# Tuning a minibinder, residue by residue

The target is UDP-N-acetylglucosamine--LPS N-acetylglucosamine transferase from Cyanophyceae.

Target sequence (possibly a single domain): MKLMLVCTSGGHFSTMRDMESFWSQHERVWVTDFKKDTSLLNGLNERVFWLPYQGPRDWKRFLMNLPRSLRVLLLERPDMVLSTGASIAVNFAILSKLLGIRFLYIESISRSDELSLSGKFIYPLADEFYVQWQELTEKYPRAIFRGTVA

Starting minibinder: ITFEKVERITEKYAKEVIKNARERFKEVDKVKDPKEKKRLRWEVIARLAGPMIFDIGMRAAEELGEDEEEKYIEYFKYVFKRAIKAKEELQ

Predicted structure:
Amino acid sequence: MKLMLVCTSGGHFSTMRDMESFWSQHERVWVTDFKKDTSLLNGLNERVFWLPYQGPRDWKRFLMNLPRSLRVLLLERPDMVLSTGASIAVNFAILSKLLGIRFLYIESISRSDELSLSGKFIYPLADEFYVQWQELTEKYPRAIFRGTVA
Amino acid sequence: ITFEKVERITEKYAKEVIKNARERFKEVDKVKDPKEKKRLRWEVIARLAGPMIFDIGMRAAEELGEDEEEKYIEYFKYVFKRAIKAKEELQ
């Protein structure tokens, strides 16, 4: 199984790294922005596609990253996309839906009582939608609680 | 830009996507492996629908103000839903 690991630098990248016991068993490719923390991947012999940082509510960056995200998906042909967010996950949720690729999403631990904007958009699109707070499954019945990642 | 204009442009694009996808399917459907054929069909649809989503998103981004974020979201969701519907019509 080939994975595509999609995350923003910072806490989203940290959350993805905390899932190493899962993704390390599989062939994988990373999609993230180049920052001090994510640059670590260069020293770990990981295959990485760097995309420009995409901040919250940055619609211009979202649109510019859409064709770039499509290109990477067509090139790499992953069996599954796994994303910890944030807004770049929306690009990949949309494109994975069009391409018929499984898309798994893990909402941030910081979201204890309501989904993020990205999470709300991704929720109807994702094949599996994980939350780190059990209370969220009351509002969002499709959400899956299996404990916390970090 | 208005929702009515988004509707008209989106429908024009969707008709072109469906027409062009059916034409490209003539070659794709010669592929023997059912899994590869299905994947190639979806890649054709994504390549054709991508420009539709991008173009309408850019028009909205250029014409709507910062205080109209909810319209951005509404128009983008509409275009994306129409692209998914086109994919289903081609199934």
């Amino acid at each position: 199984m080939k994975l595509m690991l999609v995350c923003t630098s910072g806490g989203h990248f940290s959350t993805m790294r905390d899932m190493e016991s899962f993704w390390s068993q599989h062939e994988r490719v990373w999609v993230t922005d180049f920052k001090k923390d994510t640059s670590l991947l260069n020293g770990l012999n990981e295959r990485v596609f760097w995309l420009p940082y995409q901040g919250p509510r940055d619609w211009k960056r979202f649109l510019m990253n859409l064709p770039r995200s499509l290109r990477v998906l067509l090139l790499e042909r992953p069996d599954m996309v796994l994303s910890t967010g944030a807004s770049i996950a929306v690009n990949f949720a949309i494109l994975s839906k069009l391409l018929g690729i499984r898309f798994l999403y893990i909402e941030s631990i910081s979201r204890s009582d309501e989904l993020s904007l990205s999470g709300k958009f991704i929720y109807p699109l994702a094949d599996e939608f994980y939350v780190q707070w059990q209370e969220l499954t009351e509002k969002y019945p499709r959400a899956i609680f299996r404990g916390t990642v970090a | 830009i208005t929702f009515e204009k988004v509707e008209r442009i989106t429908e024009k694009y969707a008709k072109e996507v469906i027409k062009n996808a059916r034409e490209r399917f003539k070659e794709v459907d010669k592929v023997k492996d059912p899994k590869e054929k299905k994947r190639l069909r979806w890649e054709v649809i994504a390549r054709l629908a991508g420009p539709m989503i991008f173009d309408i998103g850019m028009r909205a981004a250029e014409e709507l103000g910062e205080d109209e974020e909810e319209k951005y979201i509404e128009y983008f969701k509409y275009v994306f839903k129409r692209a998914i519907k086109a994919k289903e019509e081609l199934q």

Every structure and binding outcome here is a computed prediction, not a measurement.

## 1. Y72F

Tyr72, in the binder's third helix, rests against target Trp59. Does Y72F improve predicted binding over the starting design?

Result: Yes, by a wide margin, and this variant becomes the reference. Phe72 keeps Trp59 and adds target Leu63. Binder Phe76 gains target Leu63 and Leu66, while binder Glu69 and Ile73 lose their packing against Trp59. Removing the hydroxyl probably helps the ring settle among these nonpolar side chains.

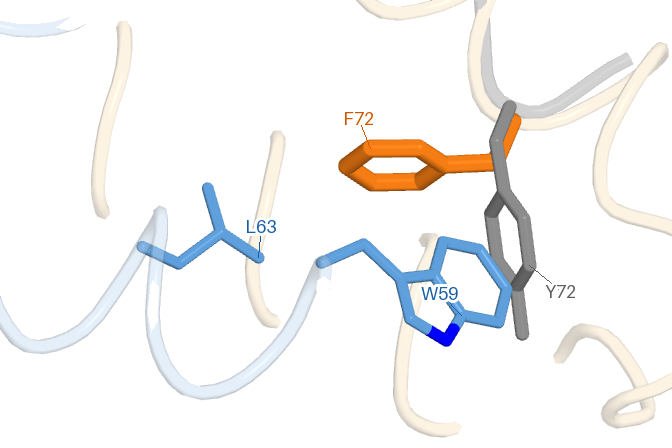
Y72F beside target Trp59 and Leu63, with the old side chain gray, the new one orange and target residues blue. These views use one predicted model apiece and draw its polar contacts as dashes; some don't hold up in repeat predictions, and the text doesn't count them.

## 2. F54D and G65V

Phe54, in helix 2, lies against target Leu63, Met64 and Pro67, while binder loop residue Gly65 grazes target Trp59. How does binding shift, if at all, with F54D and G65V?

Result: The prediction shifts sharply downward. Asp54 only brushes target Leu66 and Pro67, Val65 has no lasting contact, and binder Glu36 loses its salt bridge to target Arg77. A charge probably suits this hydrophobic patch poorly, though neither mutation is tested alone.

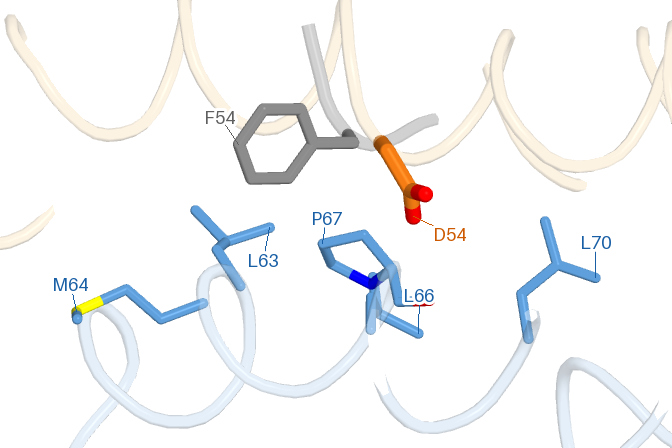
F54D with target Leu63, Met64, Leu66, Pro67 and Leu70.

## 3. R47M and A83M

Arg47, in helix 2, meets target Leu74, and Ala83, in helix 3, skims target Leu98. Does binding drop with R47M and A83M?

Result: Yes, predicted binding drops steeply. The binder cannot be placed reliably, so contacts cannot show whether lost charge or added bulk is responsible.

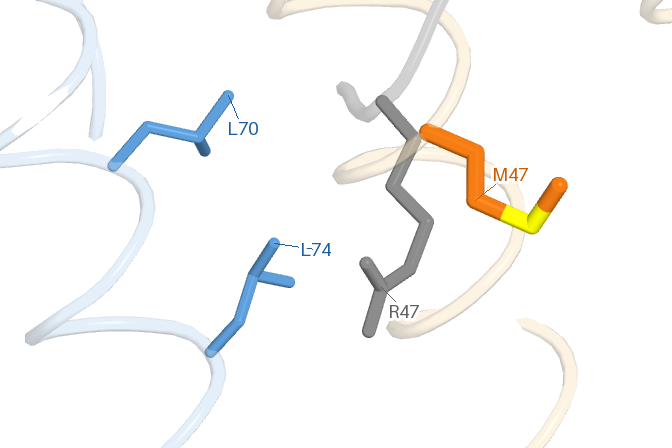
R47M overlaid on the reference pose, near target Leu70 and Leu74.

## 4. E43L

Glu43, in helix 2, touches target Leu74 and Leu99 and forms a salt bridge with Arg77. Does E43L gain or lose affinity?

Result: It loses much of its predicted affinity, and its position on the target becomes uncertain. Leucine might suit the neighboring leucines, but it cannot pair with Arg77's charge, a likely cause of the loss.

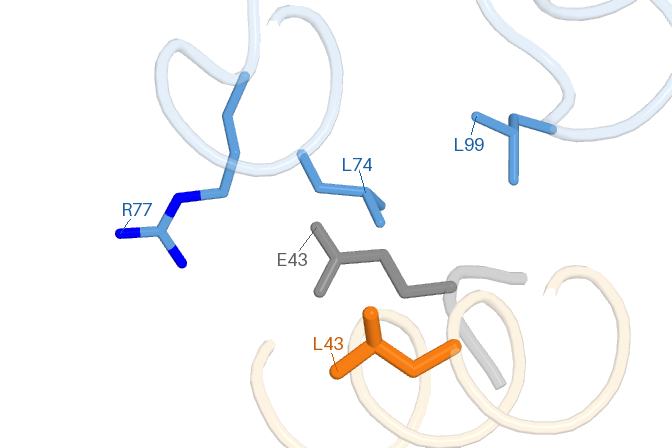
E43L with target Leu74, Arg77 and Leu99.

## 5. A46I

Ala46, in helix 2, sits against target Leu99. Is A46I expected to improve, impair or maintain binding?

Result: It is expected to impair binding severely. No dependable complex emerges, perhaps because a branched side chain needs more room than alanine's methyl group leaves.

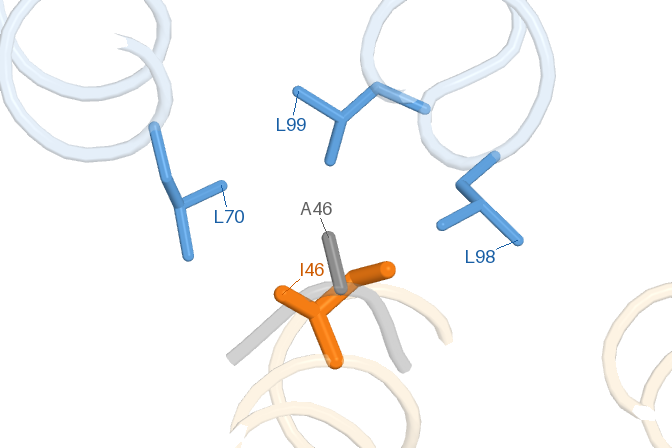
A46I with target Leu70, Leu98 and Leu99.

## 6. K87D

Lys87, in helix 3, hydrogen-bonds to the backbone of target Lys97 and Leu98 and leans on Leu98. Does K87D improve binding?

Result: No, the prediction is a large regression, with no clear binding arrangement. Aspartate is shorter and cannot donate hydrogen bonds to backbone carbonyls, which plausibly costs the binder its hold on the end of this target helix.

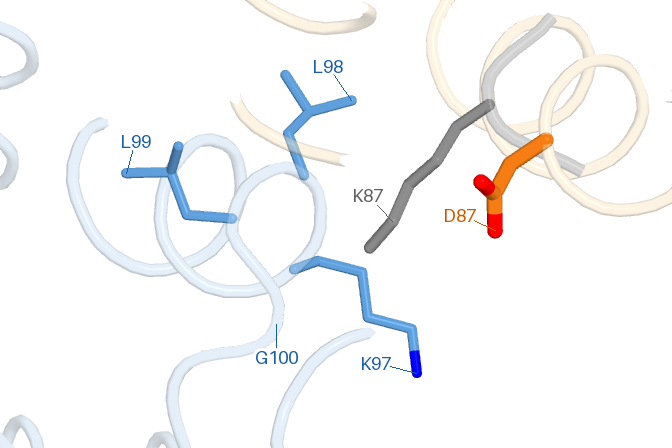
K87D with target Lys97, Leu98, Leu99 and Gly100.

## 7. R39Y and E69Q

Arg39, in helix 2, touches target Arg77 despite their like charges. Glu69, in helix 3, forms a salt bridge with target Arg57. Which way, if any, do R39Y and E69Q move binding?

Result: Predicted binding moves down. Each new residue still touches its arginine, but Gln69 makes no salt bridge, and binder Glu36 and Glu43 lose theirs to Arg77. These losses may outweigh new contacts from binder Trp42, though the mutations' effects cannot be separated.

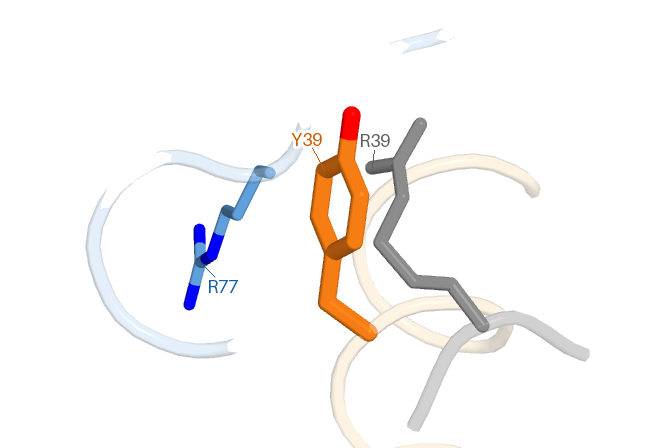
R39Y beside target Arg77.

## 8. A46E

A46E puts glutamate in place of the helix 2 alanine facing target Leu99. Does binding fall?

Result: Yes, it is predicted to fall a long way, leaving no trustworthy placement. Since nonpolar isoleucine also fares badly, size is the likeliest shared problem, and burying a charge could add to it.

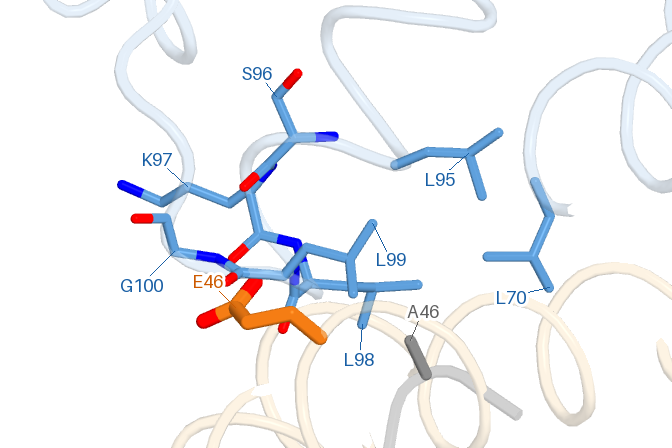
A46E overlaid on the reference pose, with target Leu70 and Leu95 through Gly100.

## 9. E36I and E43N

Glu36 and Glu43, both in helix 2, form salt bridges with target Arg77. Do E36I and E43N together gain or lose affinity?

Result: They lose heavily in modelled affinity, and the new contacts are unresolved. Removing both negative partners of Arg77 is a reasonable explanation, but each mutation's share is unknown.

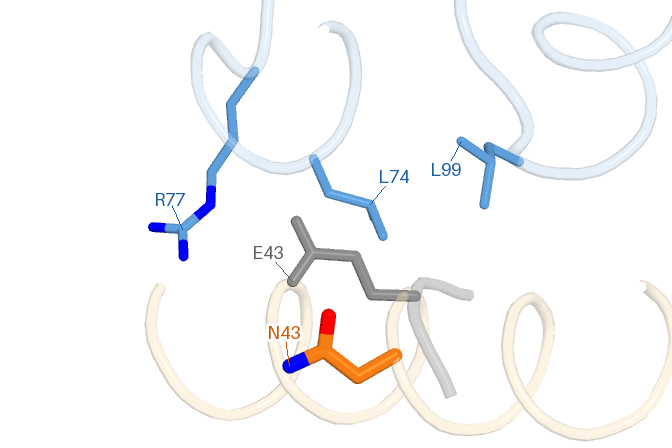
E43N with target Leu74, Arg77 and Leu99.

## 10. E43F

E43F places an aromatic ring where binder Glu43 meets target Leu74, Arg77 and Leu99. Should that improve, impair or maintain binding?

Result: It greatly impairs computed binding. Phe43 touches Leu74 and Arg77 but gives up Leu99 and the salt bridge. Together with E43L, this suggests that hydrophobic contact cannot replace the negative charge.

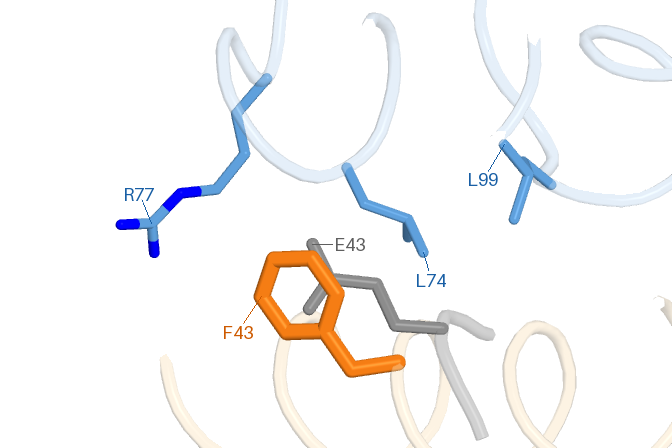
E43F with target Leu74, Arg77 and Leu99.

## 11. A14V

Ala14, in helix 1, has no persistent contact with the target. Is A14V an improvement?

Result: No, predicted binding is about the same, and the reference stays. Val14 also stays clear of the target, which probably explains why.

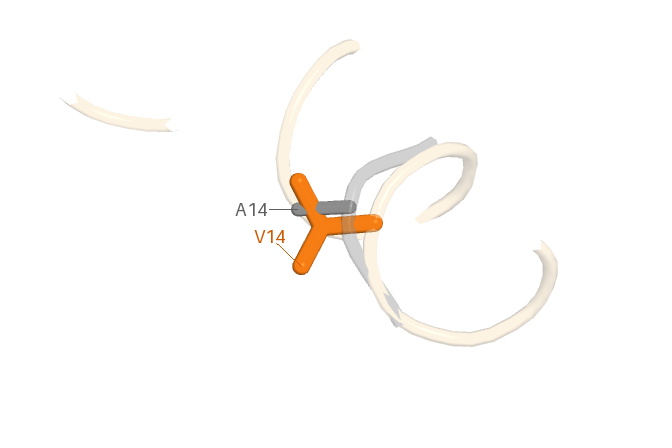
A14V, with no target residue close enough to draw.

## 12. R47A

R47A trims the helix 2 arginine lying against target Leu74 to a methyl group. Does binding shift, and which way?

Result: The prediction shifts far downward, and the binder finds no convincing position. This time the loss belongs to position 47 alone, and could reflect lost reach, lost charge or both.

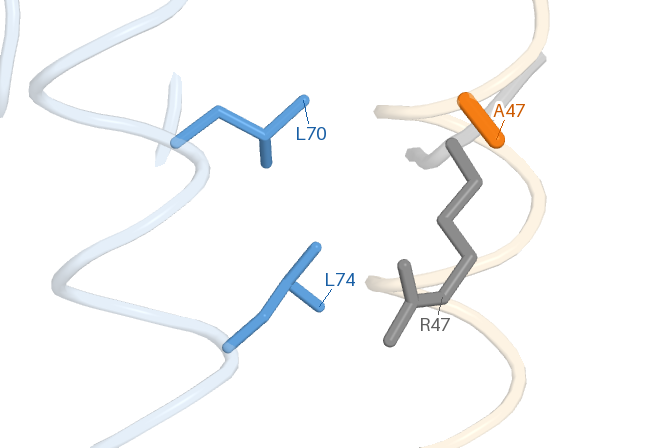
R47A overlaid on the reference pose, near target Leu70 and Leu74.

## 13. W42N and A61L

In helix 2, Trp42 contacts target Leu99 and Ala61 contacts target Lys60. Does binding drop with W42N and A61L?

Result: No, predicted binding climbs, and both mutations join Y72F in the new reference. Asn42 keeps Leu99 and hydrogen-bonds to its backbone. Leu61 spans target Trp59, Lys60 and Leu63, while binder Glu69 and Ile73 regain contact with Trp59, Glu69 also through a hydrogen bond. The added hydrogen bonds and broader hydrophobic cover may both help, so neither mutation gets sole credit.

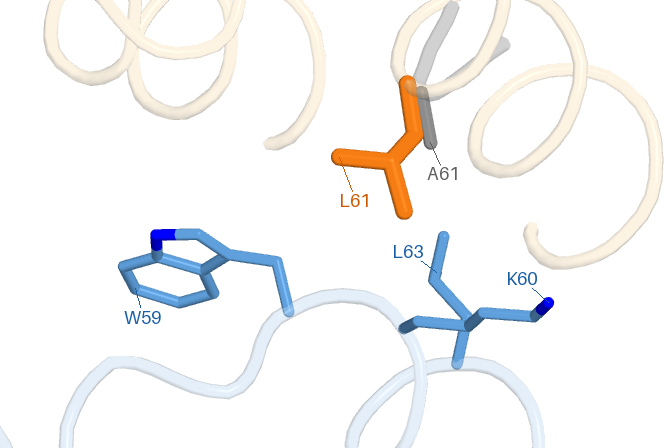
A61L with target Trp59, Lys60 and Leu63.

## 14. R39A and F80E

Binder Arg39 sits beside target Arg77, and Phe80, in helix 3, touches target Ile94, Lys97 and Leu125. Is affinity gained or lost with R39A and F80E?

Result: Neither; predicted affinity is roughly unchanged, and the mutations are not kept. Ala39 loses contact with the target, and Glu80 retains only Ile94. Relief of charge repulsion might offset lost packing, or both positions might matter little.

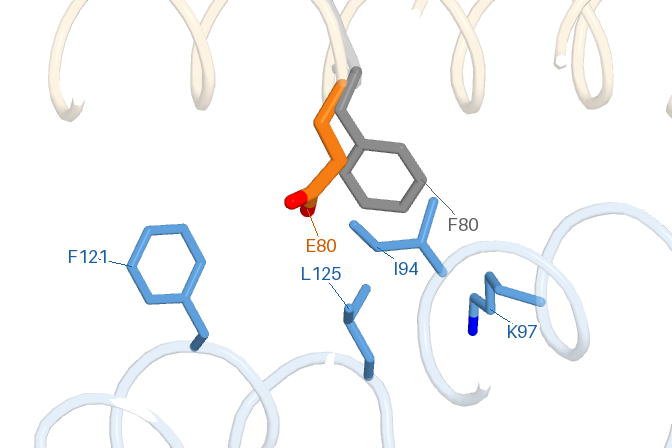
F80E with target Ile94, Lys97, Phe121 and Leu125.

## 15. L40I

Leu40, in helix 2, makes only glancing contact with target Arg77. Will L40I improve, impair or maintain binding?

Result: It is expected to maintain binding, so the reference stands. Ile40 is just as peripheral, and exchanging similar side chains there probably changes little.

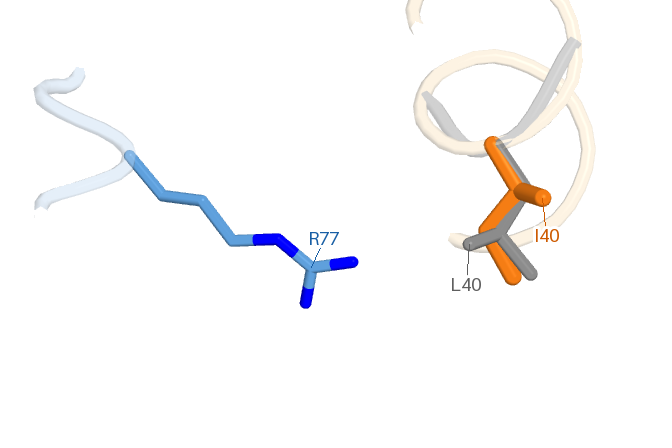
L40I near target Arg77.

## 16. R47K

R47K swaps the binder arginine resting on target Leu74 for lysine. Does it improve binding?

Result: No, predicted binding is neither clearly better nor worse, and Arg47 stays. Lys47 preserves the Leu74 contact. Given the alanine and methionine variants, a long, positive side chain seems suitable, though methionine is only tested alongside A83M.

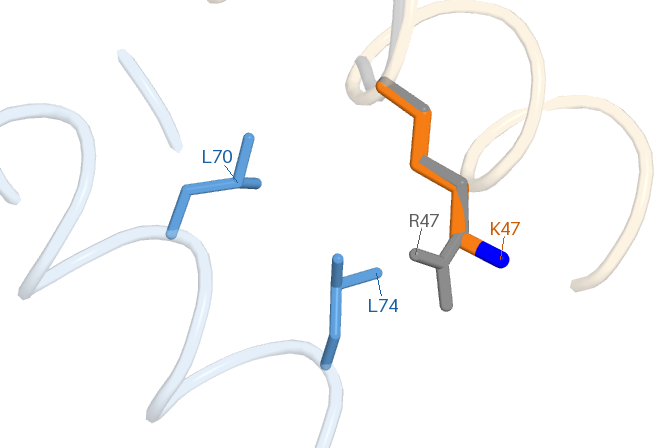
R47K with target Leu70 and Leu74.

## The best design

Variant 13, carrying W42N, A61L and Y72F, is the best overall. Its predicted binding is far better than the start's, and its interface is modelled with confidence.

Final sequence: ITFEKVERITEKYAKEVIKNARERFKEVDKVKDPKEKKRLRNEVIARLAGPMIFDIGMRALEELGEDEEEKFIEYFKYVFKRAIKAKEELQ

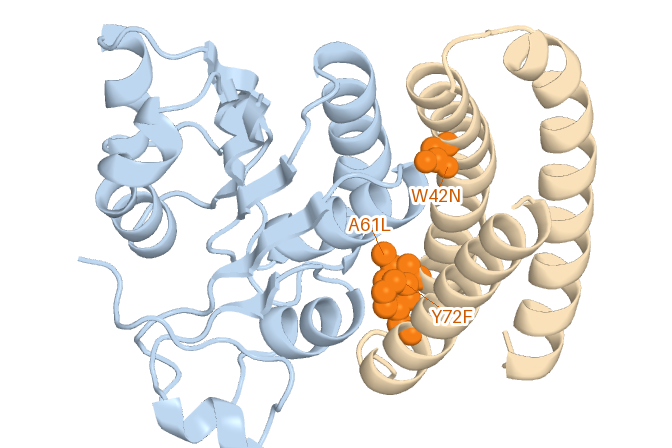
The final complex, with the target pale blue, the binder pale orange and the side chains changed by W42N, A61L and Y72F as orange spheres.

## What this target wants

The predictions favor hydrophobic cover around target Trp59 and Leu63. Phenylalanine at binder position 72 has the clearest support, and Phe54, Met58, Leu61, Ile73 and Phe76 share that surface. Leu61 is favored together with Asn42, which hydrogen-bonds to the backbone of target Leu99.

Around that cover, they favor specific charged residues: Glu43 facing target Arg77, Lys87 reaching the backbone of target Lys97 and Leu98, and arginine or lysine at position 47 against target Leu74. The salt bridges from binder Glu36 and Glu69 look worth keeping, although that evidence comes from paired mutations.

The predictions disfavor enlarging Ala46, making position 43 hydrophobic, trimming position 47 to alanine, and placing aspartate at 87 or, less certainly, 54. Conservative changes at binder positions 14 and 40 appear tolerated but bring no predicted gain.